Side-chain replacements in a minibinder against a DUF4595 domain-containing protein

The target is a DUF4595 domain-containing protein from Paraflavitalea.

Target sequence, possibly a single domain: MQKMYRYCLMLCIGFATIAFAGCNKLEDYIENNPLSTYDRCRVSSMTYSFLSNVIGVTINYNAYGDPVSIVQTQSGTGHPDGIFRYDNKRRLKDYIGVYAGGGSFEFWHKYYYDNKGRIVRDTTYTLGNIVNDAPADYYGQSVTTYEYDKYGRVSYTKHVWLDTPEFPYETIYTYDAKGNLAKPGLVYDNKISINRTHRIWMFITRNYSLNNAWATAWNDDKLPTAMTLNSEGGNFAGFYYGNLDNIAYQCKGDSPF

Starting sequence of the 63-residue minibinder: NKGRILTKKEKKETVHRLLELMDERLAKLYAGGLSEEERKAVENEINSYYQQLQETVRQKAKD

Predicted structure:
């Protein structure tokens, strides 16, 4: 009896050691693959405040799991609905902030790719009409150019308004050894970033961080359910200036996906 | 300006003016030092400029 107990204990210790070793390999993979996504769950809805109004947000995806729309309970200037469109290679072609009624837009990003399949340029039209599926009567036109680090993360952007090209706005993005966007004074959690749930979220926020700096609550899957406003561009999806609350996810195994 | 059709130039000038007015109110909001009532009043002005901007953008301009 005592010998069998000791052997069972040794087997339990050995099993725990194997499980612990497996966890190390997964973390090493995530740290060494900065573009890897946590695709088990996708962001489905949230709420936020816009000028003291509580806004409900729903994100819709296509059958491939790529976002196609962001629909809000109230939308308008400063918080338009979102439309994502793809080319025949499933690459993001357009990202459009639309006004109610569908005939006008706040912003219209058109993306252009290099031979490596990376976005190298975006032409943005601002505050215009939609005529024959094209931007018309817009207030302004700008161009953003993109450069990437050795891991394929956006490392530099240059934004230029076409009517004032002498005043470019340039941004450099660097990451620490853990893979988090390097900004002084930020303390990151040890949870997967909300942006890592889809490559589009990482790109449009220019934030490929492994962890969250702005999360304040998490669910049982260790994903954020609440986030604090950060004016340094840490907002999810680029729309929101208030705290994000009630962030909900749709996960594989919960429903058809 | 109720129902008046703007030229393309007038539309751009109207949008530009609304953006400037909104930027001035946003700067006042972010500078701080406002009472609760003053902050709400500035937020209401910003929201009004947002509505006017959306209405102006929707308008099809004449040449």
């Amino acid at each position: 009896m005592q010998k069998m107990y000791r052997y069972c204990l040794m087997l339990c210790i050995g099993f725990a050691t194997i499980a612990f070793a497996g966890c190390n390999k997964l973390e090493d993979y995530i740290e060494n693959n900065p573009l890897s996504t946590y695709d088990r769950c996708r962001v489905s809805s949230m709420t936020y405040s816009f000028l003291s109004n509580v806004i409900g947000v729903t994100i819709n995806y296509n059958a491939y799991g790529d976002p196609v729309s962001i629909v809000q309970t109230q939308s308008g200037t400063g918080h338009p609905d979102g439309i994502f469109r793809y080319d025949n290679k499933r690459r993001l072609k357009d990202y459009i902030g639309v006004y109610a009624g569908g005939g006008s837009f706040e912003f219209w990003h058109k993306y252009y790719y290099d031979n490596k399949g990376r976005i190298v340029r975006d032409t943005t039209y601002t505050l215009g009409n939609i005529v024959n599926d094209a931007p018309a009567d817009y207030y302004g036109q700008s161009v953003t150019t993109y450069e990437y680090d050795k891991y394929g993360r956006v490392s530099y952007t240059k934004h230029v308004w076409l009517d004032t090209p002498e005043f470019p706005y340039e941004t450099i993005y660097t990451y620490d050894a853990k893979g988090n966007l390097a900004k002084p004074g930020l303390v990151y959690d040890n949870k997967i970033s909300i942006n890592r749930t889809h490559r589009i979220w990482m790109f449009i926020t220019r934030n490929y961080s492994l962890n969250n700096a702005w999360a304040t609550a998490w669910n049982d899957d260790k994903l954020p359910t609440a986030m604090t406003l950060n004016s340094e561009g840490g907002n999810f999806a680029g729309f929101y200036y208030g705290n994000l609350d009630n962030i909900a996810y749709q996960c594989k195994g919960d429903s058809p996906f | 300006n109720k129902g008046r059709i703007l030229t393309k130039k007038e539309k751009k000038e109207t949008v530009h003016r609304l953006l400037e007015l909104m930027d001035e109110r946003l700067a006042k909001l972010y500078a701080g030092g406002l009472s609760e009532e003053e902050r709400k009043a500035v937020e209401n002005e910003i929201n009004s400029y947002y509505q006017q901007l959306q209405e102006t953008v929707r308008q099809k301009a004449k040449d």

Every structure and outcome described here comes from computation, and none from measurement.

The first design, V57I in the binder's second helix, is predicted to be neutral. Like valine, isoleucine rests against the target's Tyr99, Leu127 and Gly128, and its backbone gains a hydrogen bond to Asn129. That gain may be offset nearby, where the binder's Leu53 and Gln54 lose their packing. The starting sequence remains the working design, on which each replacement is made until one improves on it.

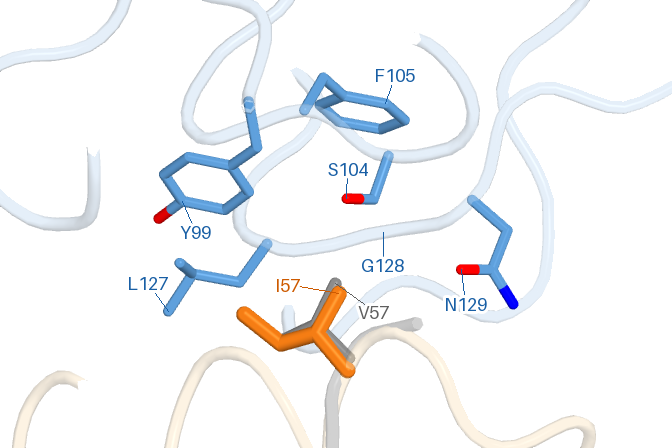
V57I beside target Tyr99, Leu127, Gly128 and Asn129, with the old side chain in gray, the new one in orange and target residues in blue. In every panel, a dashed line is a polar contact in that particular model; the text follows the consensus of the predictions, so the two can differ.

L19F, in the first helix, is predicted to bind far more weakly. Leu19 lies against the target's Leu127 and Tyr139, and a rigid aromatic ring may be too bulky for that space. The variant cannot be placed reliably on the target, so no contacts confirm this reading.

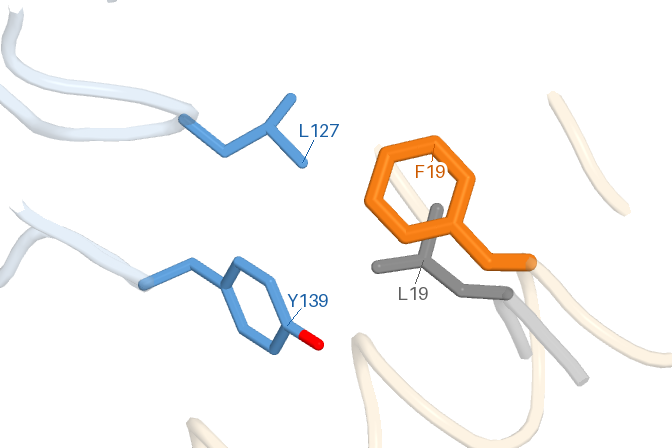
L19F with target Leu127 and Tyr139.

With L19T at the same position, predicted affinity is lower. The binding geometry is again uncertain, but a short, polar threonine is plausibly a poor substitute for leucine against two largely hydrophobic side chains.

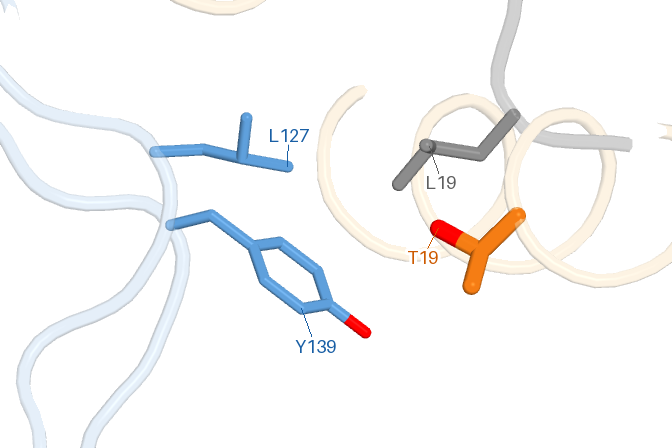
L19T beside target Leu127 and Tyr139.

L19V also ranks worse. Valine is nonpolar, yet it only grazes the target's Leu127 and no longer reaches Tyr139. Together, the three replacements suggest that length and shape matter here as well as hydrophobicity, and the binder keeps Leu19.

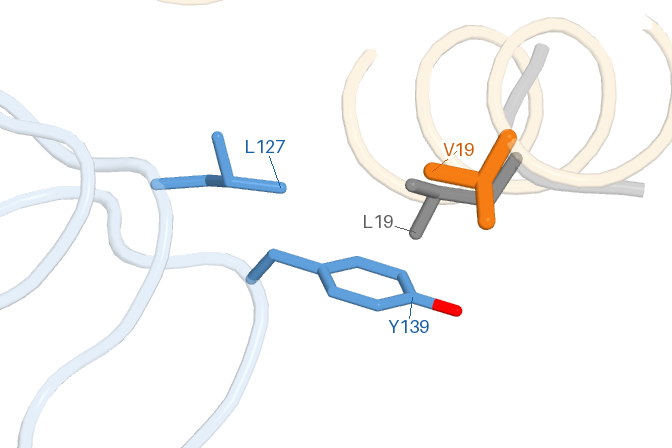
L19V near target Leu127 and Tyr139.

Back in the second helix, V57N is predicted to be strongly deleterious. No dependable model of this complex emerges. Since valine and isoleucine both suit the patch around target Tyr99 and Leu127, the likely cost is that of burying a polar amide against nonpolar surfaces.

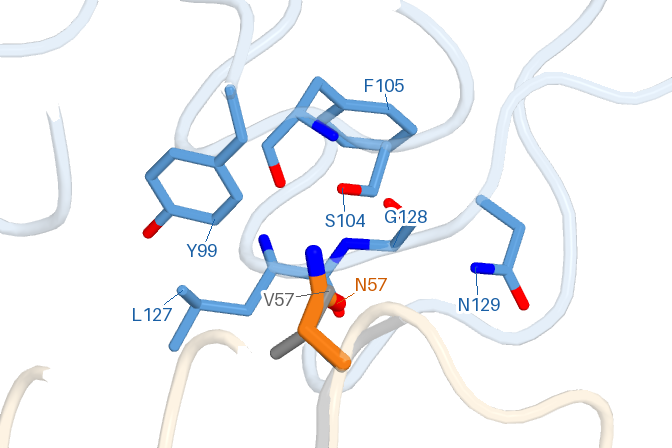
V57N laid onto the working design's pose, with target Tyr99, Leu127, Gly128 and Asn129.

R58S, one residue along, is predicted to be tolerated. Arginine donates a hydrogen bond to the backbone of target Ala100, whereas serine bonds to Ser104, and the binder's Ala61 loses its backbone bond to target Asp137. These polar contacts appear to be exchangeable at little cost, and Arg58 stays.

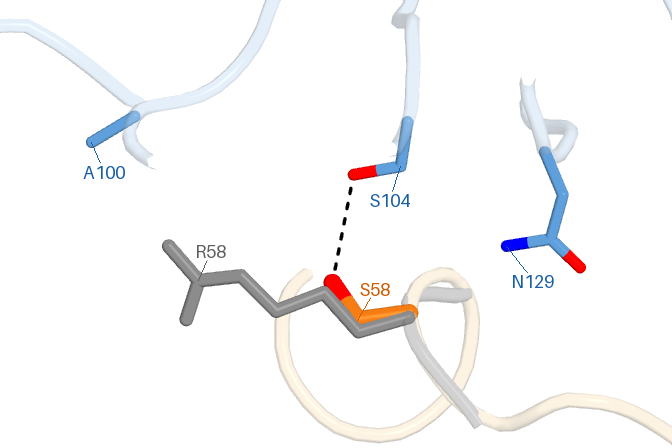
R58S with target Ala100, Ser104 and Asn129.

The design carrying L29Y, in the first helix, is predicted to bind more tightly. Leucine has no consistent contact with the target, but the longer tyrosine reaches its loop residue Leu51. The binder's neighbouring Tyr30 also settles against Leu51 and hydrogen-bonds to its backbone. Elsewhere, binder Lys11 trades its salt bridge with target Asp137 for a bond to that residue's backbone, while binder Tyr50 and Leu53 leave target Leu51 and Leu127, respectively. Aromatic packing around Leu51 seems to outweigh these losses, and L29Y enters the working design.

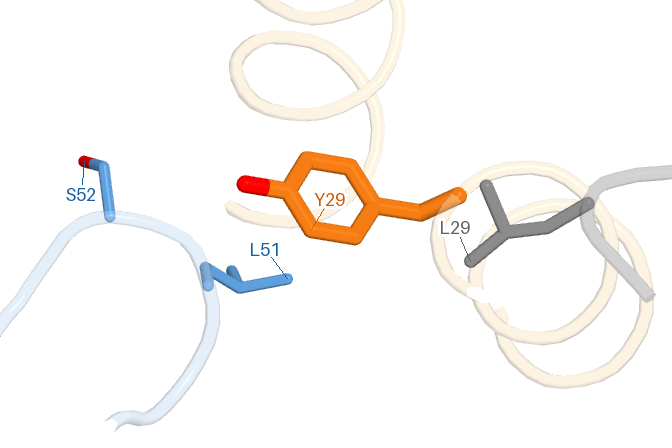
L29Y beside target Leu51 and Ser52.

K11H, early in the first helix, gives a much lower predicted affinity. Lysine extends to the backbone of target Asp137, while histidine hardly meets that residue, probably because it is too short to supply the same hydrogen bond. The binder's distant Glu43 also loses its bond to the backbone of target Ser52, which may reflect a wider shift in the pose.

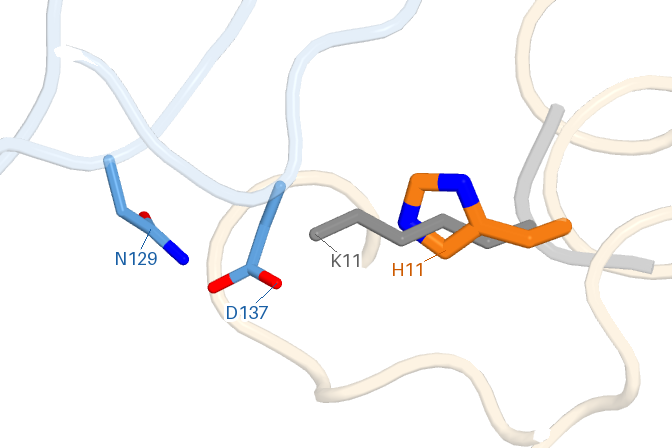
K11H with target Asn129 and Asp137.

Q54N, in the second helix, is predicted to be severely damaging. The amide is preserved, but with one methylene fewer, packing against target Tyr99 dwindles to a glancing approach to Tyr99 and Thr77. The binder's Met22 also parts from target Thr77, and its Tyr30 releases target Leu51. Glutamine's reach may therefore help seat both helices, and it is retained.

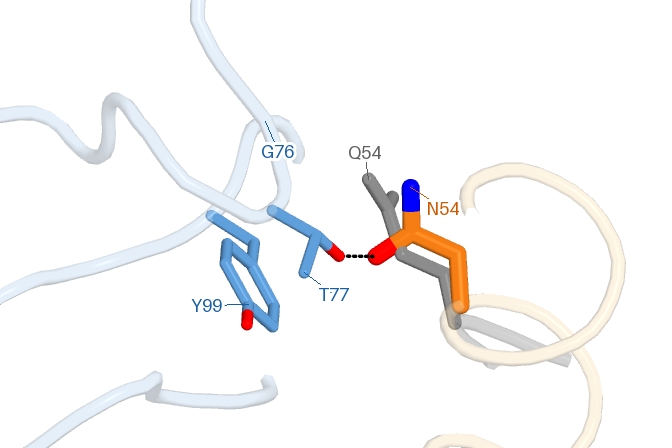
Q54N near target Gly76, Thr77 and Tyr99.

A61P, in the binder's C-terminal loop, ranks better. Alanine by now only brushes target Asp137, whereas the proline ring packs against it. Proline also restricts the backbone, which could reduce the cost of ordering this tail on binding. The working design now contains L29Y/A61P.

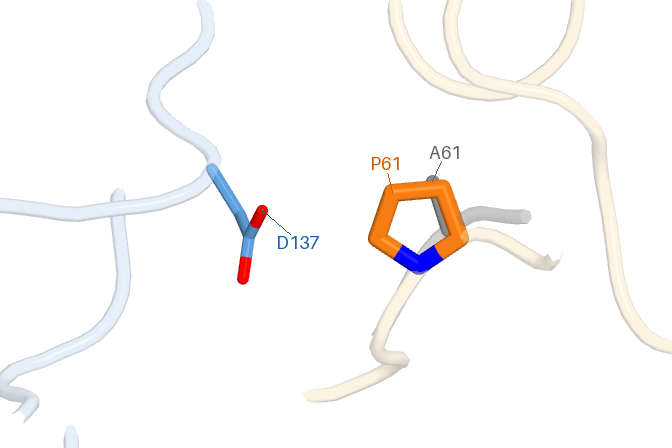
A61P beside target Asp137.

The replacement E43T, in the second helix, is predicted to be deleterious. Glutamate lies along target Leu51 and Ser52 and hydrogen-bonds to both the side chain and the backbone of the serine. Threonine makes only marginal contact with Leu51, apparently lacking the length to engage this loop. Although binder Tyr29 gains a bond to Ser52, binder Tyr30 loses its hold on Leu51. Glu43 is kept.

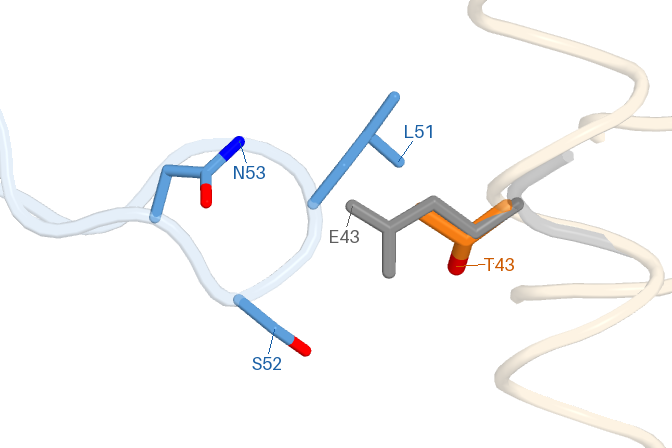
E43T with target Leu51, Ser52 and Asn53.

With Y29V, the binder is predicted to bind more weakly. In the working design, tyrosine covers target Leu51 and bonds to the backbone of Ser52, but valine makes no lasting contact. The binder's Tyr30 disengages from Leu51 and its Glu43 loses the bond to the Ser52 backbone, which a new bond from binder Arg39 to Ser52 does not appear to repay. Neither leucine nor valine seems to span this gap, so Tyr29 remains.

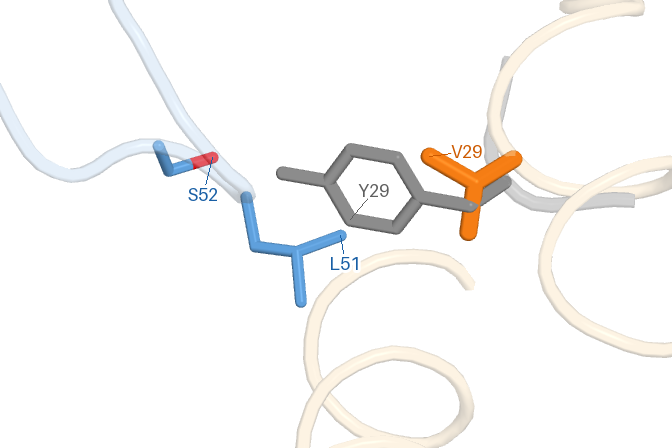
Y29V near target Leu51 and Ser52.

Y50D, in the middle of the second helix, is predicted to bind far more tightly. Tyrosine leans on target Phe50 and Thr77. Aspartate stays against Thr77 and hydrogen-bonds to both its side chain and its backbone. Meanwhile, the binder's Leu26 takes over the contact with Phe50, and the backbones of its Val57 and Arg58 bond to target Asn129. A carboxylate is well suited to a threonine's hydroxyl and backbone NH, and removing the bulky ring may let the helices sit closer to the target. Y50D joins the working design.

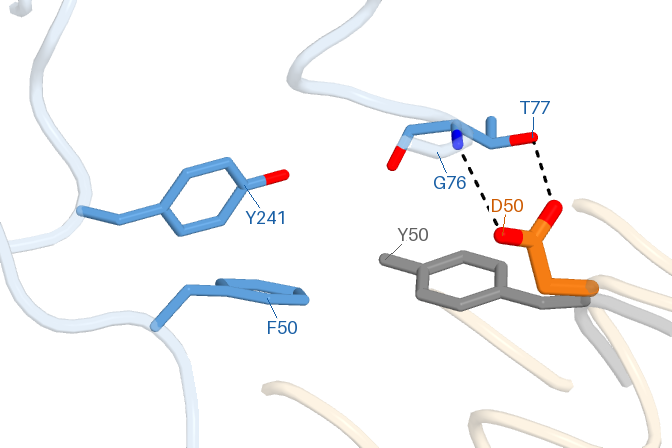
Y50D among target Phe50, Gly76, Thr77 and Tyr241.

L53M, a turn further along, leaves predicted affinity essentially unchanged. Leucine at this stage contacts target Thr77, and the flexible methionine goes to Leu127 instead. Binder Val15 also meets Leu127, but binder Val57 gives up its backbone bond to target Asn129. The changes appear to balance, and the replacement is not carried forward.

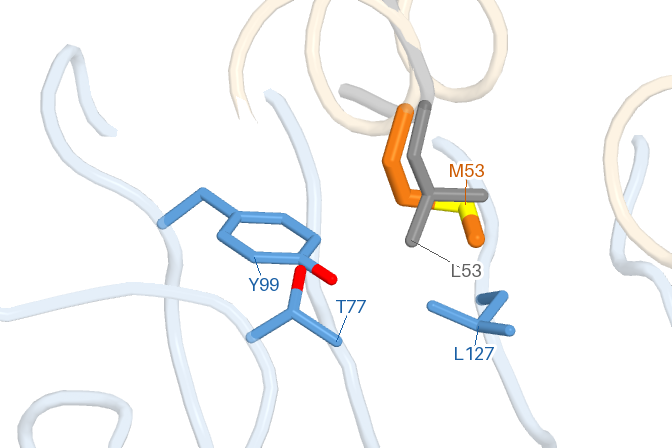
L53M with target Thr77, Tyr99 and Leu127.

I46V, also in the second helix, is predicted to be neutral. Both side chains sit against target Leu51, suggesting that isoleucine's extra carbon contributes little. The working design keeps Ile46.

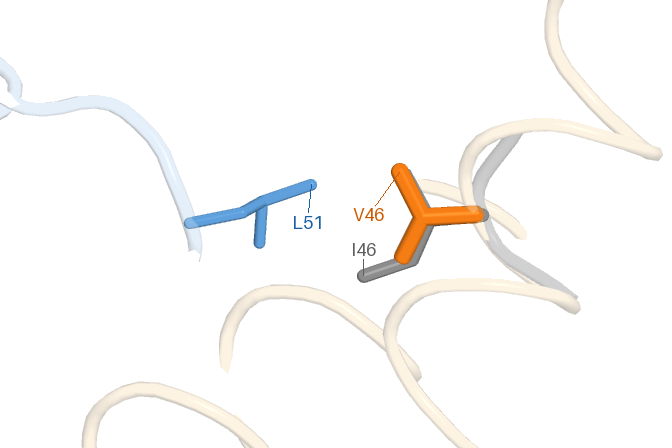
I46V beside target Leu51.

Q51K, in the same helix, ranks about level with the working design. Neither glutamine nor lysine engages the target consistently, which probably explains why the added charge matters so little. The replacement is not adopted.

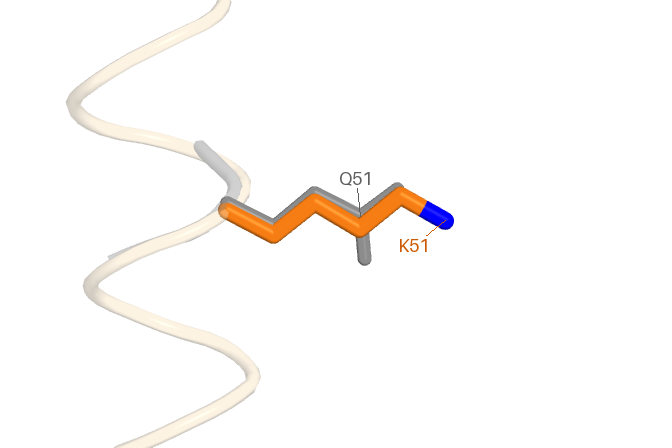
Q51K, with no target residue near enough to be drawn.

The best design overall is L29Y/Y50D/A61P. It ranks far better than the starting sequence, and its interface is predicted with confidence.

Final sequence: NKGRILTKKEKKETVHRLLELMDERLAKYYAGGLSEEERKAVENEINSYDQQLQETVRQKPKD

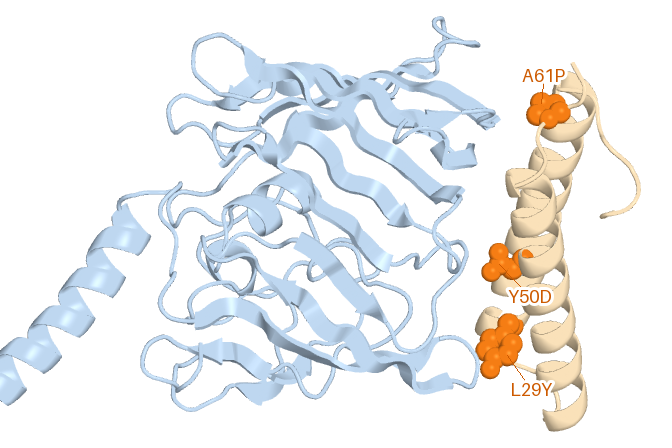
The final complex, with the target in pale blue, the binder in pale orange and the side chains changed by L29Y/Y50D/A61P as orange spheres.

Against this target, the predictions favor a binder that combines fitted packing with hydrogen bonds to the target's loops. Target Thr77 is better served by a short hydrogen-bond acceptor, binder Asp50, than by tyrosine. The target's Leu51 and Ser52 favor the binder's aromatic Tyr29, supported by Tyr30, and its long, polar Glu43. The target surface spanning Tyr99, Leu127 and Tyr139 suits leucine at binder position 19, glutamine at 54 and a branched hydrophobic residue, valine or isoleucine, at 57. Near target Asp137, the preferred binder residues are a long donor, Lys11, and a rigid Pro61.

The predictions disfavor shorter side chains at binder positions 11, 29, 43 and 54, either an aromatic ring or a smaller residue at 19, and a polar amide at 57. Positions 46, 51, 53 and 58 each tolerate the one replacement tried there, without a predicted gain.